Target, dynein light chain from Papaver nudicaule (possibly a single domain of the protein): MNISATGTTATKATKIRRMPSLEEAMKLATLADDLNVTVRSASMHVAMQQKAFLIARNLLAVDKSNKIVKPTPTQIALAIKKEFDASYGPAWHCIVGKSFGSFVTHSPGGFLYFSIDNLSLLLFKTEVQPVIQ

Starting antibody Fv, heavy and light variable domains: VH: EVQLVQSGAEVKKPGESLKISCQAFGYSSGFNVIEWIRQMPGQGLEWIGLIVTFYSLSNYNENFKGQATLSADKSSSTAYLQWSSLKASDTAMYFCARVTRRVLRGKIQSYWGQGTMVTVSS VL: DVVMTQTPLSLPVTPGEPASISCTSGQSLVDSNGNTWLHWYLQKPGQSPKLLIYKVSNRQSGVPDRFSGSGSGTDFTLKISRVEAEDVGVYFCSQLSLLPQTFGQGTKLEIK

The predicted pose of the binder on its target:
Amino acid sequence: MNISATGTTATKATKIRRMPSLEEAMKLATLADDLNVTVRSASMHVAMQQKAFLIARNLLAVDKSNKIVKPTPTQIALAIKKEFDASYGPAWHCIVGKSFGSFVTHSPGGFLYFSIDNLSLLLFKTEVQPVIQ
Amino acid sequence: EVQLVQSGAEVKKPGESLKISCQAFGYSSGFNVIEWIRQMPGQGLEWIGLIVTFYSLSNYNENFKGQATLSADKSSSTAYLQWSSLKASDTAMYFCARVTRRVLRGKIQSYWGQGTMVTVSS
Amino acid sequence: DVVMTQTPLSLPVTPGEPASISCTSGQSLVDSNGNTWLHWYLQKPGQSPKLLIYKVSNRQSGVPDRFSGSGSGTDFTLKISRVEAEDVGVYFCSQLSLLPQTFGQGTKLEIK
């Protein structure tokens, strides 16, 4: 086991920006594998990524509600965006589709690009400027 | 069908460095964790380490720390094993592998690359 | 590191006869969730290892029913009820319960 595997050096002041420990990263990767998620790129705290994966999997579990109507990509995007706004503050954006090109600017720690089954999801945060004045 | 495809065989001299690639096809191109294992001629398997690809976080067998370096290119679904200052005793077949702890429909994911033979001789 | 010890290291067998391979670990392979991540692989000549048995006793899909695994804790066994010519190769046990992953030394099965 190496020093990076123990994950012990982050200070309290840098907690939100630190790299995850190996143990945290392996736990996240195991969850992703269990949910048929592939992480393509991430700048996001492990707990937030876990939340995104679980929301996406729950929405795609058609028989979870015993309904025959599957959610559209737009409905999936809306659900994830709303949950992230509520949990972490605005402004989150989510794009869902089978294939798309993208290039975005995002807040630090507010970027996740992943696939689940054959869907791709892009989730990112930007700063909101109030229109007042 | 999932495939891990490794770069071709190499012949090296002692003191030279090595870089082997492992590219995933078909199965989720994200290969979240890739492991590396070597097999010296006529001998058993030695775990070199693993990498969590989307964080580039690695864990190494203590015996190879300082010699082996694992990396990944997220955009190309390719993992790399680098080995510094090769010795004749590093002559081995090098494998990349993907083995999960999830059982799905009576099956566990266990995918191994075809291996890369590395021969180190003067 | 968890030491995995296999016996025998060489196993000549007459076709049609049974074969048995033992694997012991230096410490329990039961994880905190009650899982035992002990696997058996076959490496045929010139090939990469192929999974036969996962989690002690579960046959991987497509593996013939003449292969079986058993054991618990630290002592594990792979059995082949009737060895066939296609079974030639080196058999490895492997544990994934603890990092680093470790392997038995291998058992070379040969036809007499």

The site comprised a helical stretch of the target from Leu22 to Leu35, the loop residues Met19 to Ser21 and Asn36, a strand including Val37 to Val39 and Ala42, and the helical residues Val46 and Gln49. Numbering is sequential along each chain. Antibody residues are marked heavy or light, and unmarked residues belong to the target. Every structure and outcome described here was predicted by computation, and none was measured.

In the starting model, heavy CDR-H2 covered a largely hydrophobic surface that included Leu22, Ala25, Met26 and Leu28, while heavy Arg98 formed a salt bridge with Asp33. Each mutant was compared with the parent sequence, the best design up to that point.

Heavy T100N, in CDR-H3, strengthened the modelled interaction. Threonine had only grazed Asp33, whereas asparagine rested against it, perhaps because its side chain reaches slightly farther. This mutant became the parent sequence.

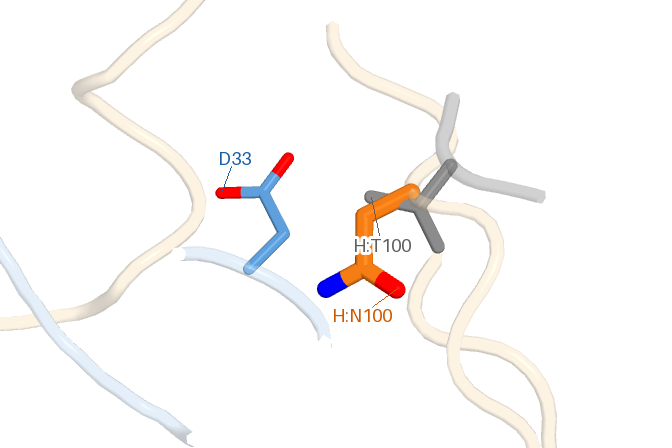
Heavy T100N beside Asp33, with the old side chain in gray, the new one in orange and the target in blue. Each close-up shows one of several predicted models, with close polar atoms joined by dashes; the text follows the consensus of the predictions, so the two can differ.

Heavy R102L left the prediction about the same and was not kept. This CDR-H3 arginine had contacted Asp33, Asp34 and Asn36 and hydrogen-bonded to the Asp34 backbone. Leucine retained only contact with Asp34, suggesting that the charge and extra reach mattered little, despite the acidic surroundings.

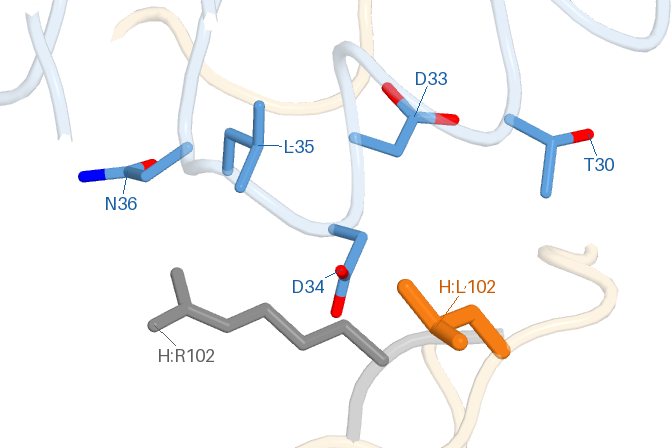
Heavy R102L with Thr30 and Asp33 to Asn36.

The mutant with heavy F54S and heavy R102H came out behind in the prediction. In CDR-H2, phenylalanine had covered Leu28, Ala29 and Val39, but serine reached only Val39. Histidine lay against Thr30 and Asp34 without arginine's hydrogen bond. Since heavy position 102 had tolerated leucine, lost hydrophobic cover was the likelier cause, although the mutations were not separated.

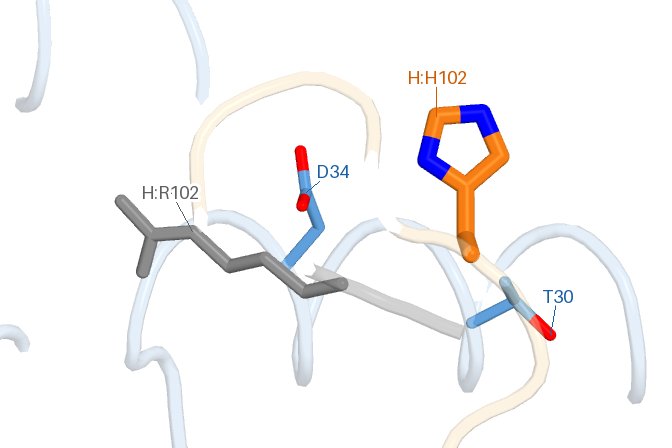
Heavy R102H near Thr30 and Asp34, with the old binder laid onto the new pose.

With heavy F31I and heavy N100I, the mutant was expected to be a stronger binder. The CDR-H1 phenylalanine had made no steady contact, whereas isoleucine settled against Leu28, Ala29 and Val39, a nonpolar patch suited to a branched aliphatic side chain. Heavy Ile100 maintained the contact with Asp33. The pose shifted: heavy Asn32 gave up its hydrogen bonds to Asp33, Val37 and Val39, heavy Tyr27 bonded to Asp33, and heavy Ser29 paired backbone to backbone with Val39. Neither mutation could be credited alone, and both entered the parent sequence.

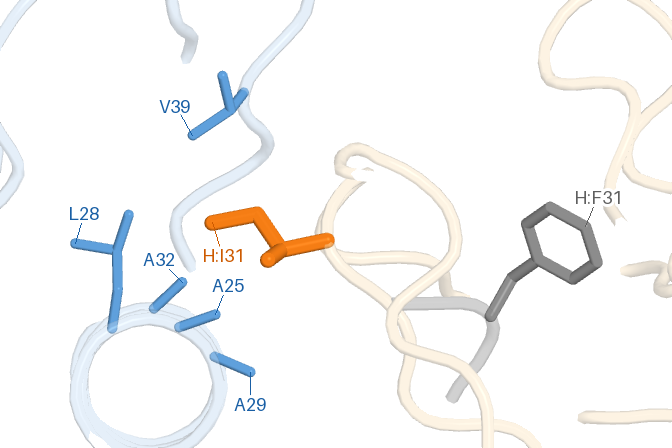
Heavy F31I among Ala25, Leu28, Ala29, Ala32 and Val39, with the old binder laid onto the new pose.

Heavy R105S made no appreciable difference to the modelled interaction and was set aside. Serine lost the hydrogen bond from this CDR-H3 arginine to the Asp34 backbone and made no steady contact of its own, so that bond appeared dispensable.

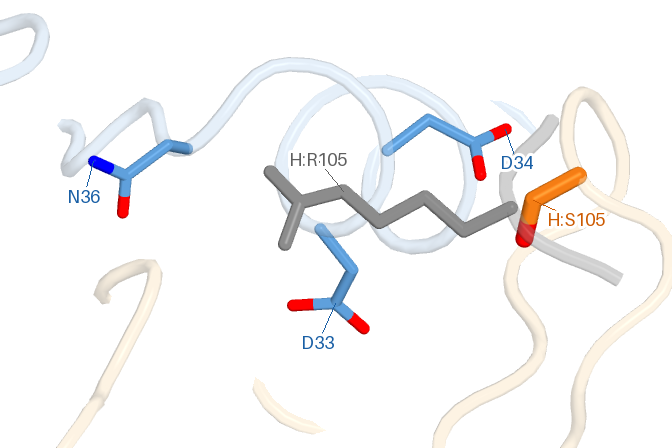
Heavy R105S near Asp33, Asp34 and Asn36.

Heavy R98S with heavy I100L gave a much weaker modelled interaction. Serine, short and neutral, could not replace the salt bridge to Asp33, although leucine still touched that residue as isoleucine had. The pose moved, and heavy Tyr27, Ser28 and Ser29 lost their hydrogen bonds to Asp33, Thr38 and Val39, respectively. The missing charge pair was a plausible cause, but a contribution from leucine could not be excluded.

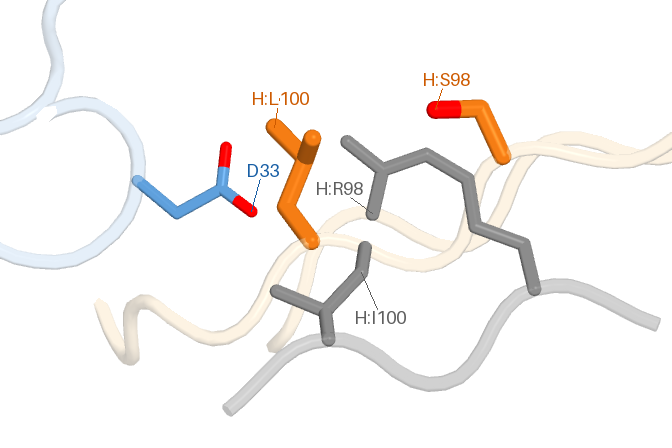
Heavy R98S and heavy I100L beside Asp33.

The combination of heavy I31G and heavy V33P fell far behind in the prediction. Glycine left only a glancing contact with Ala29 where isoleucine had also covered Leu28 and Val39. Proline sat closer to Met26 and Ala29 than valine had, but the backbone bonds to Thr38 and Val39 disappeared. Uncovering the hydrophobic patch may have been costly, and either mutation could have disturbed CDR-H1, since glycine loosens a backbone and proline constrains it.

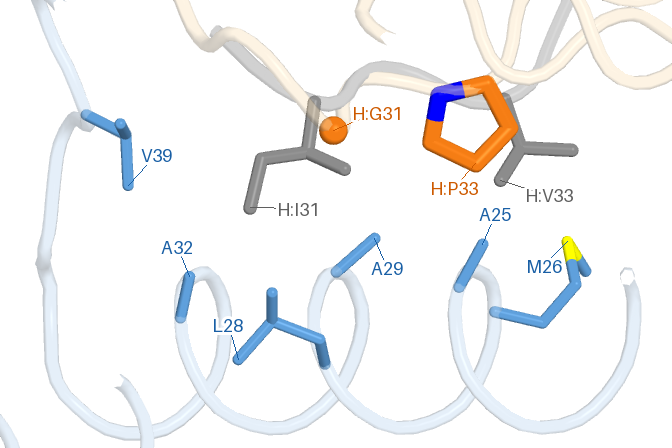
Heavy I31G and heavy V33P facing Ala25, Met26, Leu28, Ala29, Ala32 and Val39.

For heavy S28N, predicted binding was essentially unchanged, and serine was retained. Both residues hydrogen-bonded to Thr38 through their own backbone, which probably explained the tolerance of this CDR-H1 mutation.

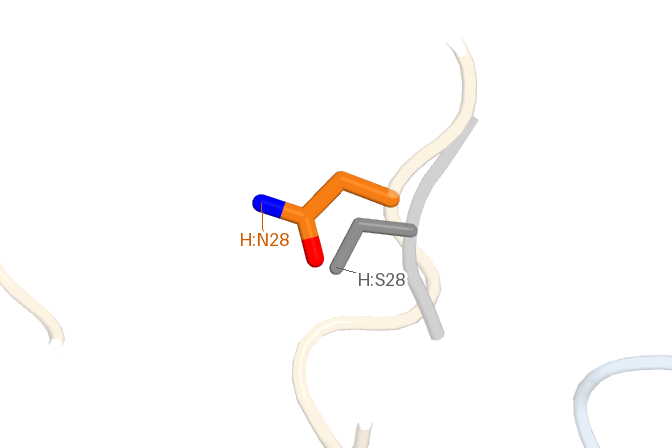
Heavy S28N, with the old binder laid onto the new pose and no target residue close enough to be drawn.

Heavy L50I and heavy F54M, both in CDR-H2, yielded what was expected to be a much weaker binder. Isoleucine preserved leucine's contact with Met26. Methionine lay against Leu28, Ala29 and Val39, whereas phenylalanine in this parent sequence had covered Val39, Ser41 and Ala42. CDR-H1 reverted toward its starting contacts, with heavy Asn32 bonding in place of heavy residues 27 to 29. The flexible methionine may have been a poor substitute for a flat ring, though the altered branching at heavy position 50 could also have mattered.

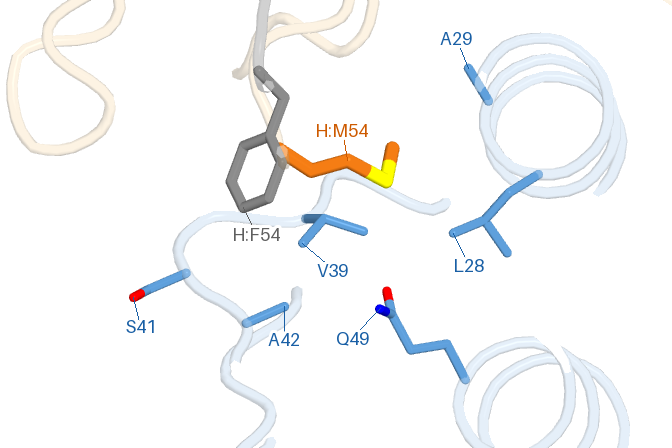
Heavy F54M with Leu28, Ala29, Val39, Ser41, Ala42 and Gln49.

The modelled interaction became weaker with heavy L57Y. This CDR-H2 leucine had nestled against Met19, Pro20 and Leu22. Tyrosine kept those contacts, reached Ser21 and added a hydrogen bond to the Pro20 backbone, so the contacts did not explain the decline. The bulkier ring may have fitted this loop less comfortably.

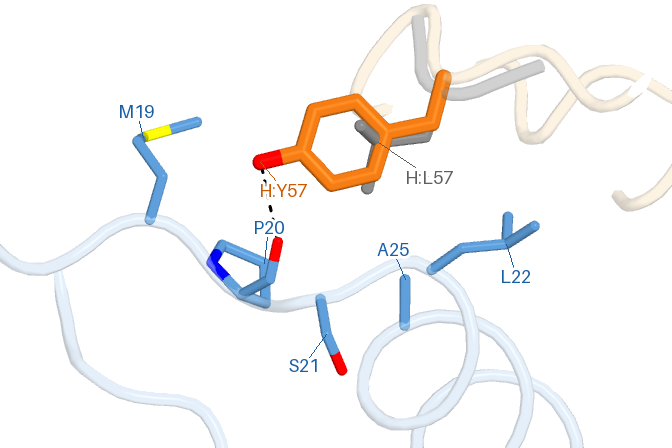
Heavy L57Y against Met19 to Leu22 and Ala25.

Heavy L57F together with heavy V103H came out far behind in the prediction. Like tyrosine, phenylalanine added Ser21 to leucine's contacts. In CDR-H3, histidine kept valine's backbone hydrogen bond to Asp34 and also touched Thr30. Again the contacts gave no clear reason. The outcome was consistent with a ring being unfavorable at heavy position 57, but histidine's share was unknown.

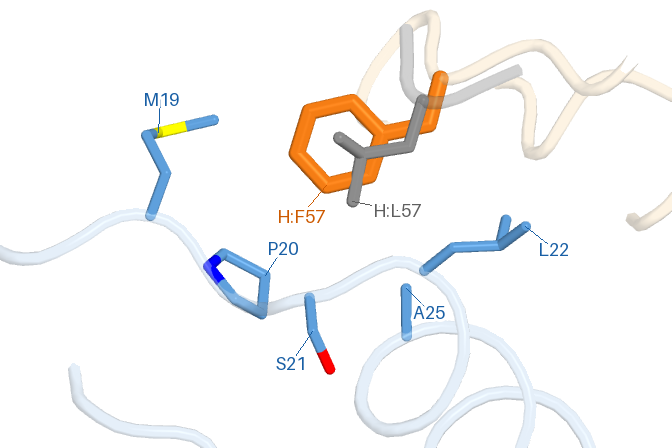
Heavy L57F against Met19 to Leu22 and Ala25.

The heavy Y27F mutant was expected to be a weaker binder. Removing the hydroxyl from this CDR-H1 residue abolished its hydrogen bond to Asp33, and the ring lost steady contact too. Heavy Ser28 and Ser29 switched from Thr38 and Val39 to Asn36, while heavy Ile31 left Leu28. The hydroxyl therefore seemed to help position the loop.

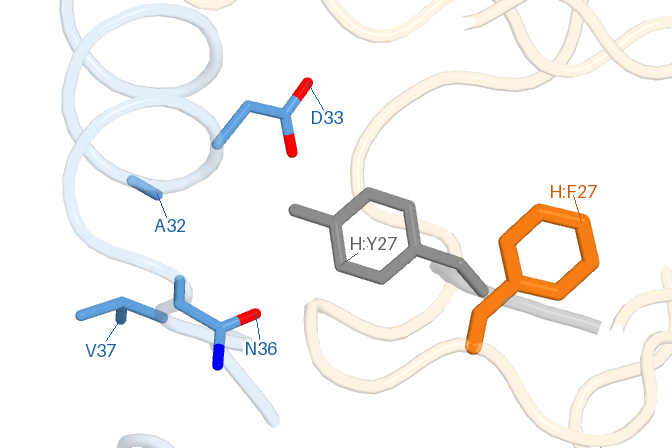
Heavy Y27F near Ala32, Asp33, Asn36 and Val37.

Heavy S29Q came out level with the parent sequence in the prediction and was not adopted. Glutamine only brushed Thr38 and Val39, losing serine's backbone pairing with Val39, and the hydrogen bonds of heavy Tyr27 and Ser28 also vanished. The contacts did not explain this tolerance, which cautioned against attributing other declines to those CDR-H1 bonds alone.

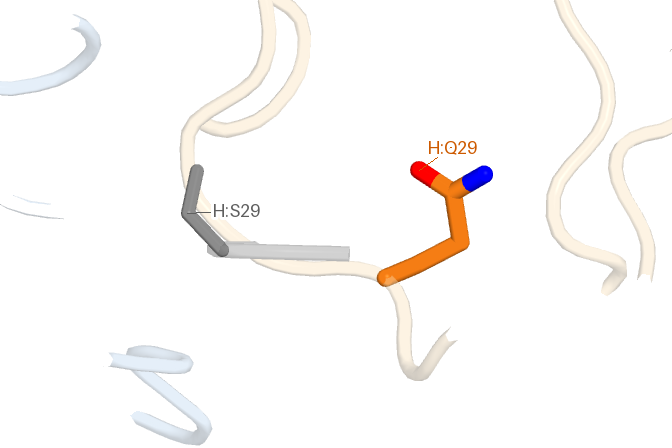
Heavy S29Q, with the old binder laid onto the new pose and no target residue near enough to be drawn.

Heavy F54Y with heavy R101H also left the modelled interaction about as strong, and neither was carried forward. Tyrosine exchanged phenylalanine's contacts with Val39, Ser41 and Ala42 for a hydrogen bond to the Ala42 backbone. In CDR-H3, arginine had skimmed Thr30, Asp33 and Asp34, whereas histidine touched Met1 and bonded to its backbone. An alternative aromatic residue thus seemed acceptable at heavy position 54, unless the two effects had cancelled.

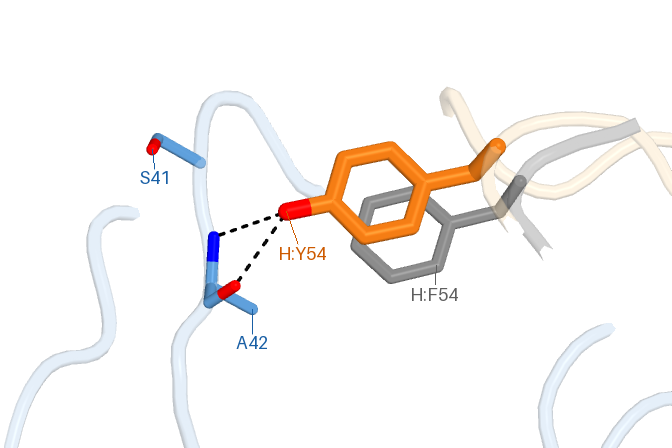
Heavy F54Y beside Ser41 and Ala42, with the old binder laid onto the new pose.

Pairing heavy S28T with heavy L57Y greatly weakened the modelled interaction. Tyrosine again added Ser21 and the Pro20 backbone bond to leucine's contacts, while threonine lost serine's backbone bond to Thr38 and scarcely reached it. The decline exceeded that of heavy L57Y alone, suggesting an added cost from threonine. Its branching next to the backbone, absent in serine and asparagine, may have been responsible.

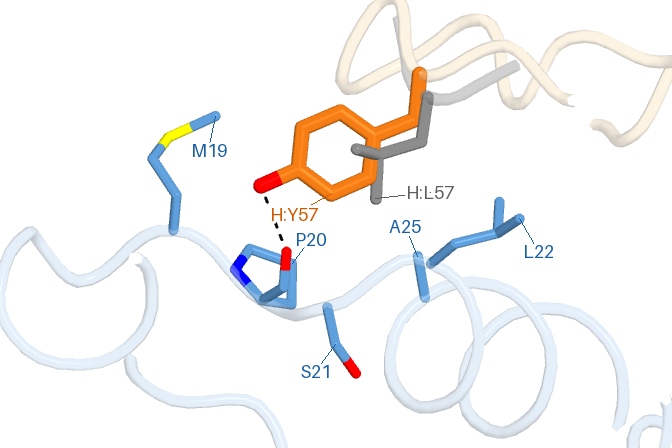
Heavy L57Y with Met19 to Leu22 and Ala25, with the old binder laid onto the new pose.

Heavy Y55L plus heavy R98S was expected to be a far weaker binder. The CDR-H2 tyrosine had spanned Met19, Pro20, Ala25 and Leu28 and hydrogen-bonded to Gln49, but leucine, shorter and lacking a hydroxyl, reached only Ala25. Serine again removed the Asp33 salt bridge. The pose shifted, and heavy Asn32 took over the CDR-H1 hydrogen bonding. Both mutants carrying heavy R98S had fared very poorly, pointing to the arginine, although its effect was never separated from that of a partner mutation.

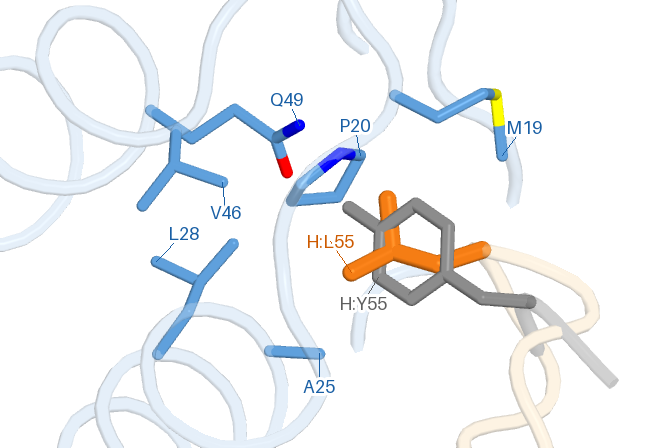
Heavy Y55L among Met19, Pro20, Ala25, Leu28, Val46 and Gln49.

Heavy V103P with light Q101Y came out ahead in the prediction. Proline replaced valine's backbone hydrogen bond to Asp34 with close contacts to Thr30 and Asp34, and neighboring heavy Arg102 settled against Asp33 and Asp34, while heavy Phe54 left Ser41. In light CDR-L3, glutamine had made no steady contact, and tyrosine just reached Met26. Proline may have held CDR-H3 in a suitable shape, but neither mutation was tested alone. Both were kept.

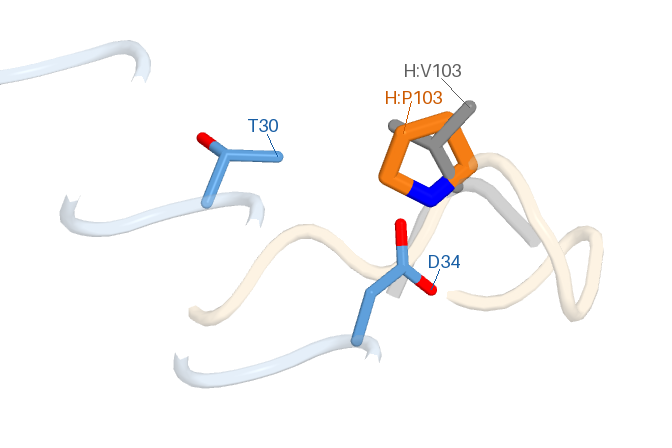
Heavy V103P against Thr30 and Asp34.

This mutant was the best design overall. It carried heavy F31I, heavy T100I (by way of asparagine), heavy V103P and light Q101Y, had a confidently modelled interface, and was expected to be a much stronger binder than the starting antibody.

Final design: VH: EVQLVQSGAEVKKPGESLKISCQAFGYSSGINVIEWIRQMPGQGLEWIGLIVTFYSLSNYNENFKGQATLSADKSSSTAYLQWSSLKASDTAMYFCARVIRRPLRGKIQSYWGQGTMVTVSS VL: DVVMTQTPLSLPVTPGEPASISCTSGQSLVDSNGNTWLHWYLQKPGQSPKLLIYKVSNRQSGVPDRFSGSGSGTDFTLKISRVEAEDVGVYFCSQLSLLPYTFGQGTKLEIK

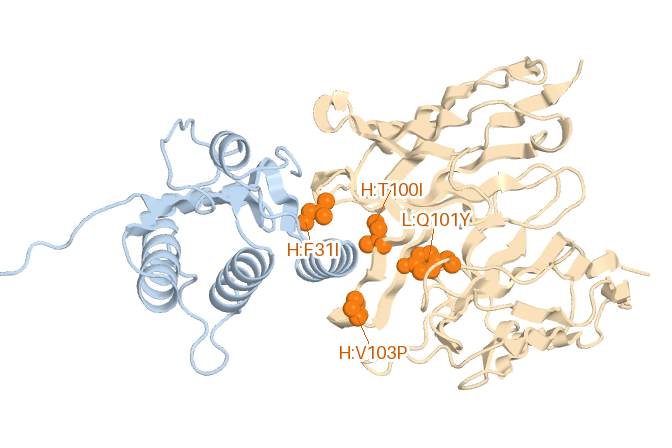
The final complex, with the target in pale blue, the binder in pale orange and the side chains that differ from the start as orange spheres.

Overall, the predictions favored hydrophobic cover of the target's helix and strand, next to a charged partner for Asp33. On the nonpolar surface, this meant isoleucine at heavy 31 against Leu28, Ala29 and Val39, an aromatic ring at heavy 54 near Val39 and Ala42, tyrosine at heavy 55 reaching Gln49, and leucines at heavy 50 and 57 against Met26 and the Met19 to Leu22 segment. Around Asp33 and Asp34, they favored arginine at heavy 98 and tyrosine at heavy 27, with isoleucine at heavy 100 and proline at heavy 103. Much of this evidence came from paired mutations, including that for tyrosine at light 101. Heavy positions 29, 102 and 105 tolerated the single mutations tried, and heavy 28 accepted asparagine.

The predictions argued against rings at heavy 57 and loss of the hydroxyl at heavy 27. Less directly, they disfavored removing the charge at heavy 98, shrinking heavy 31, giving up the aromatic residues at heavy 54 and 55, and placing threonine at heavy 28. Extra contacts or hydrogen bonds alone did not reliably signal a stronger modelled interaction.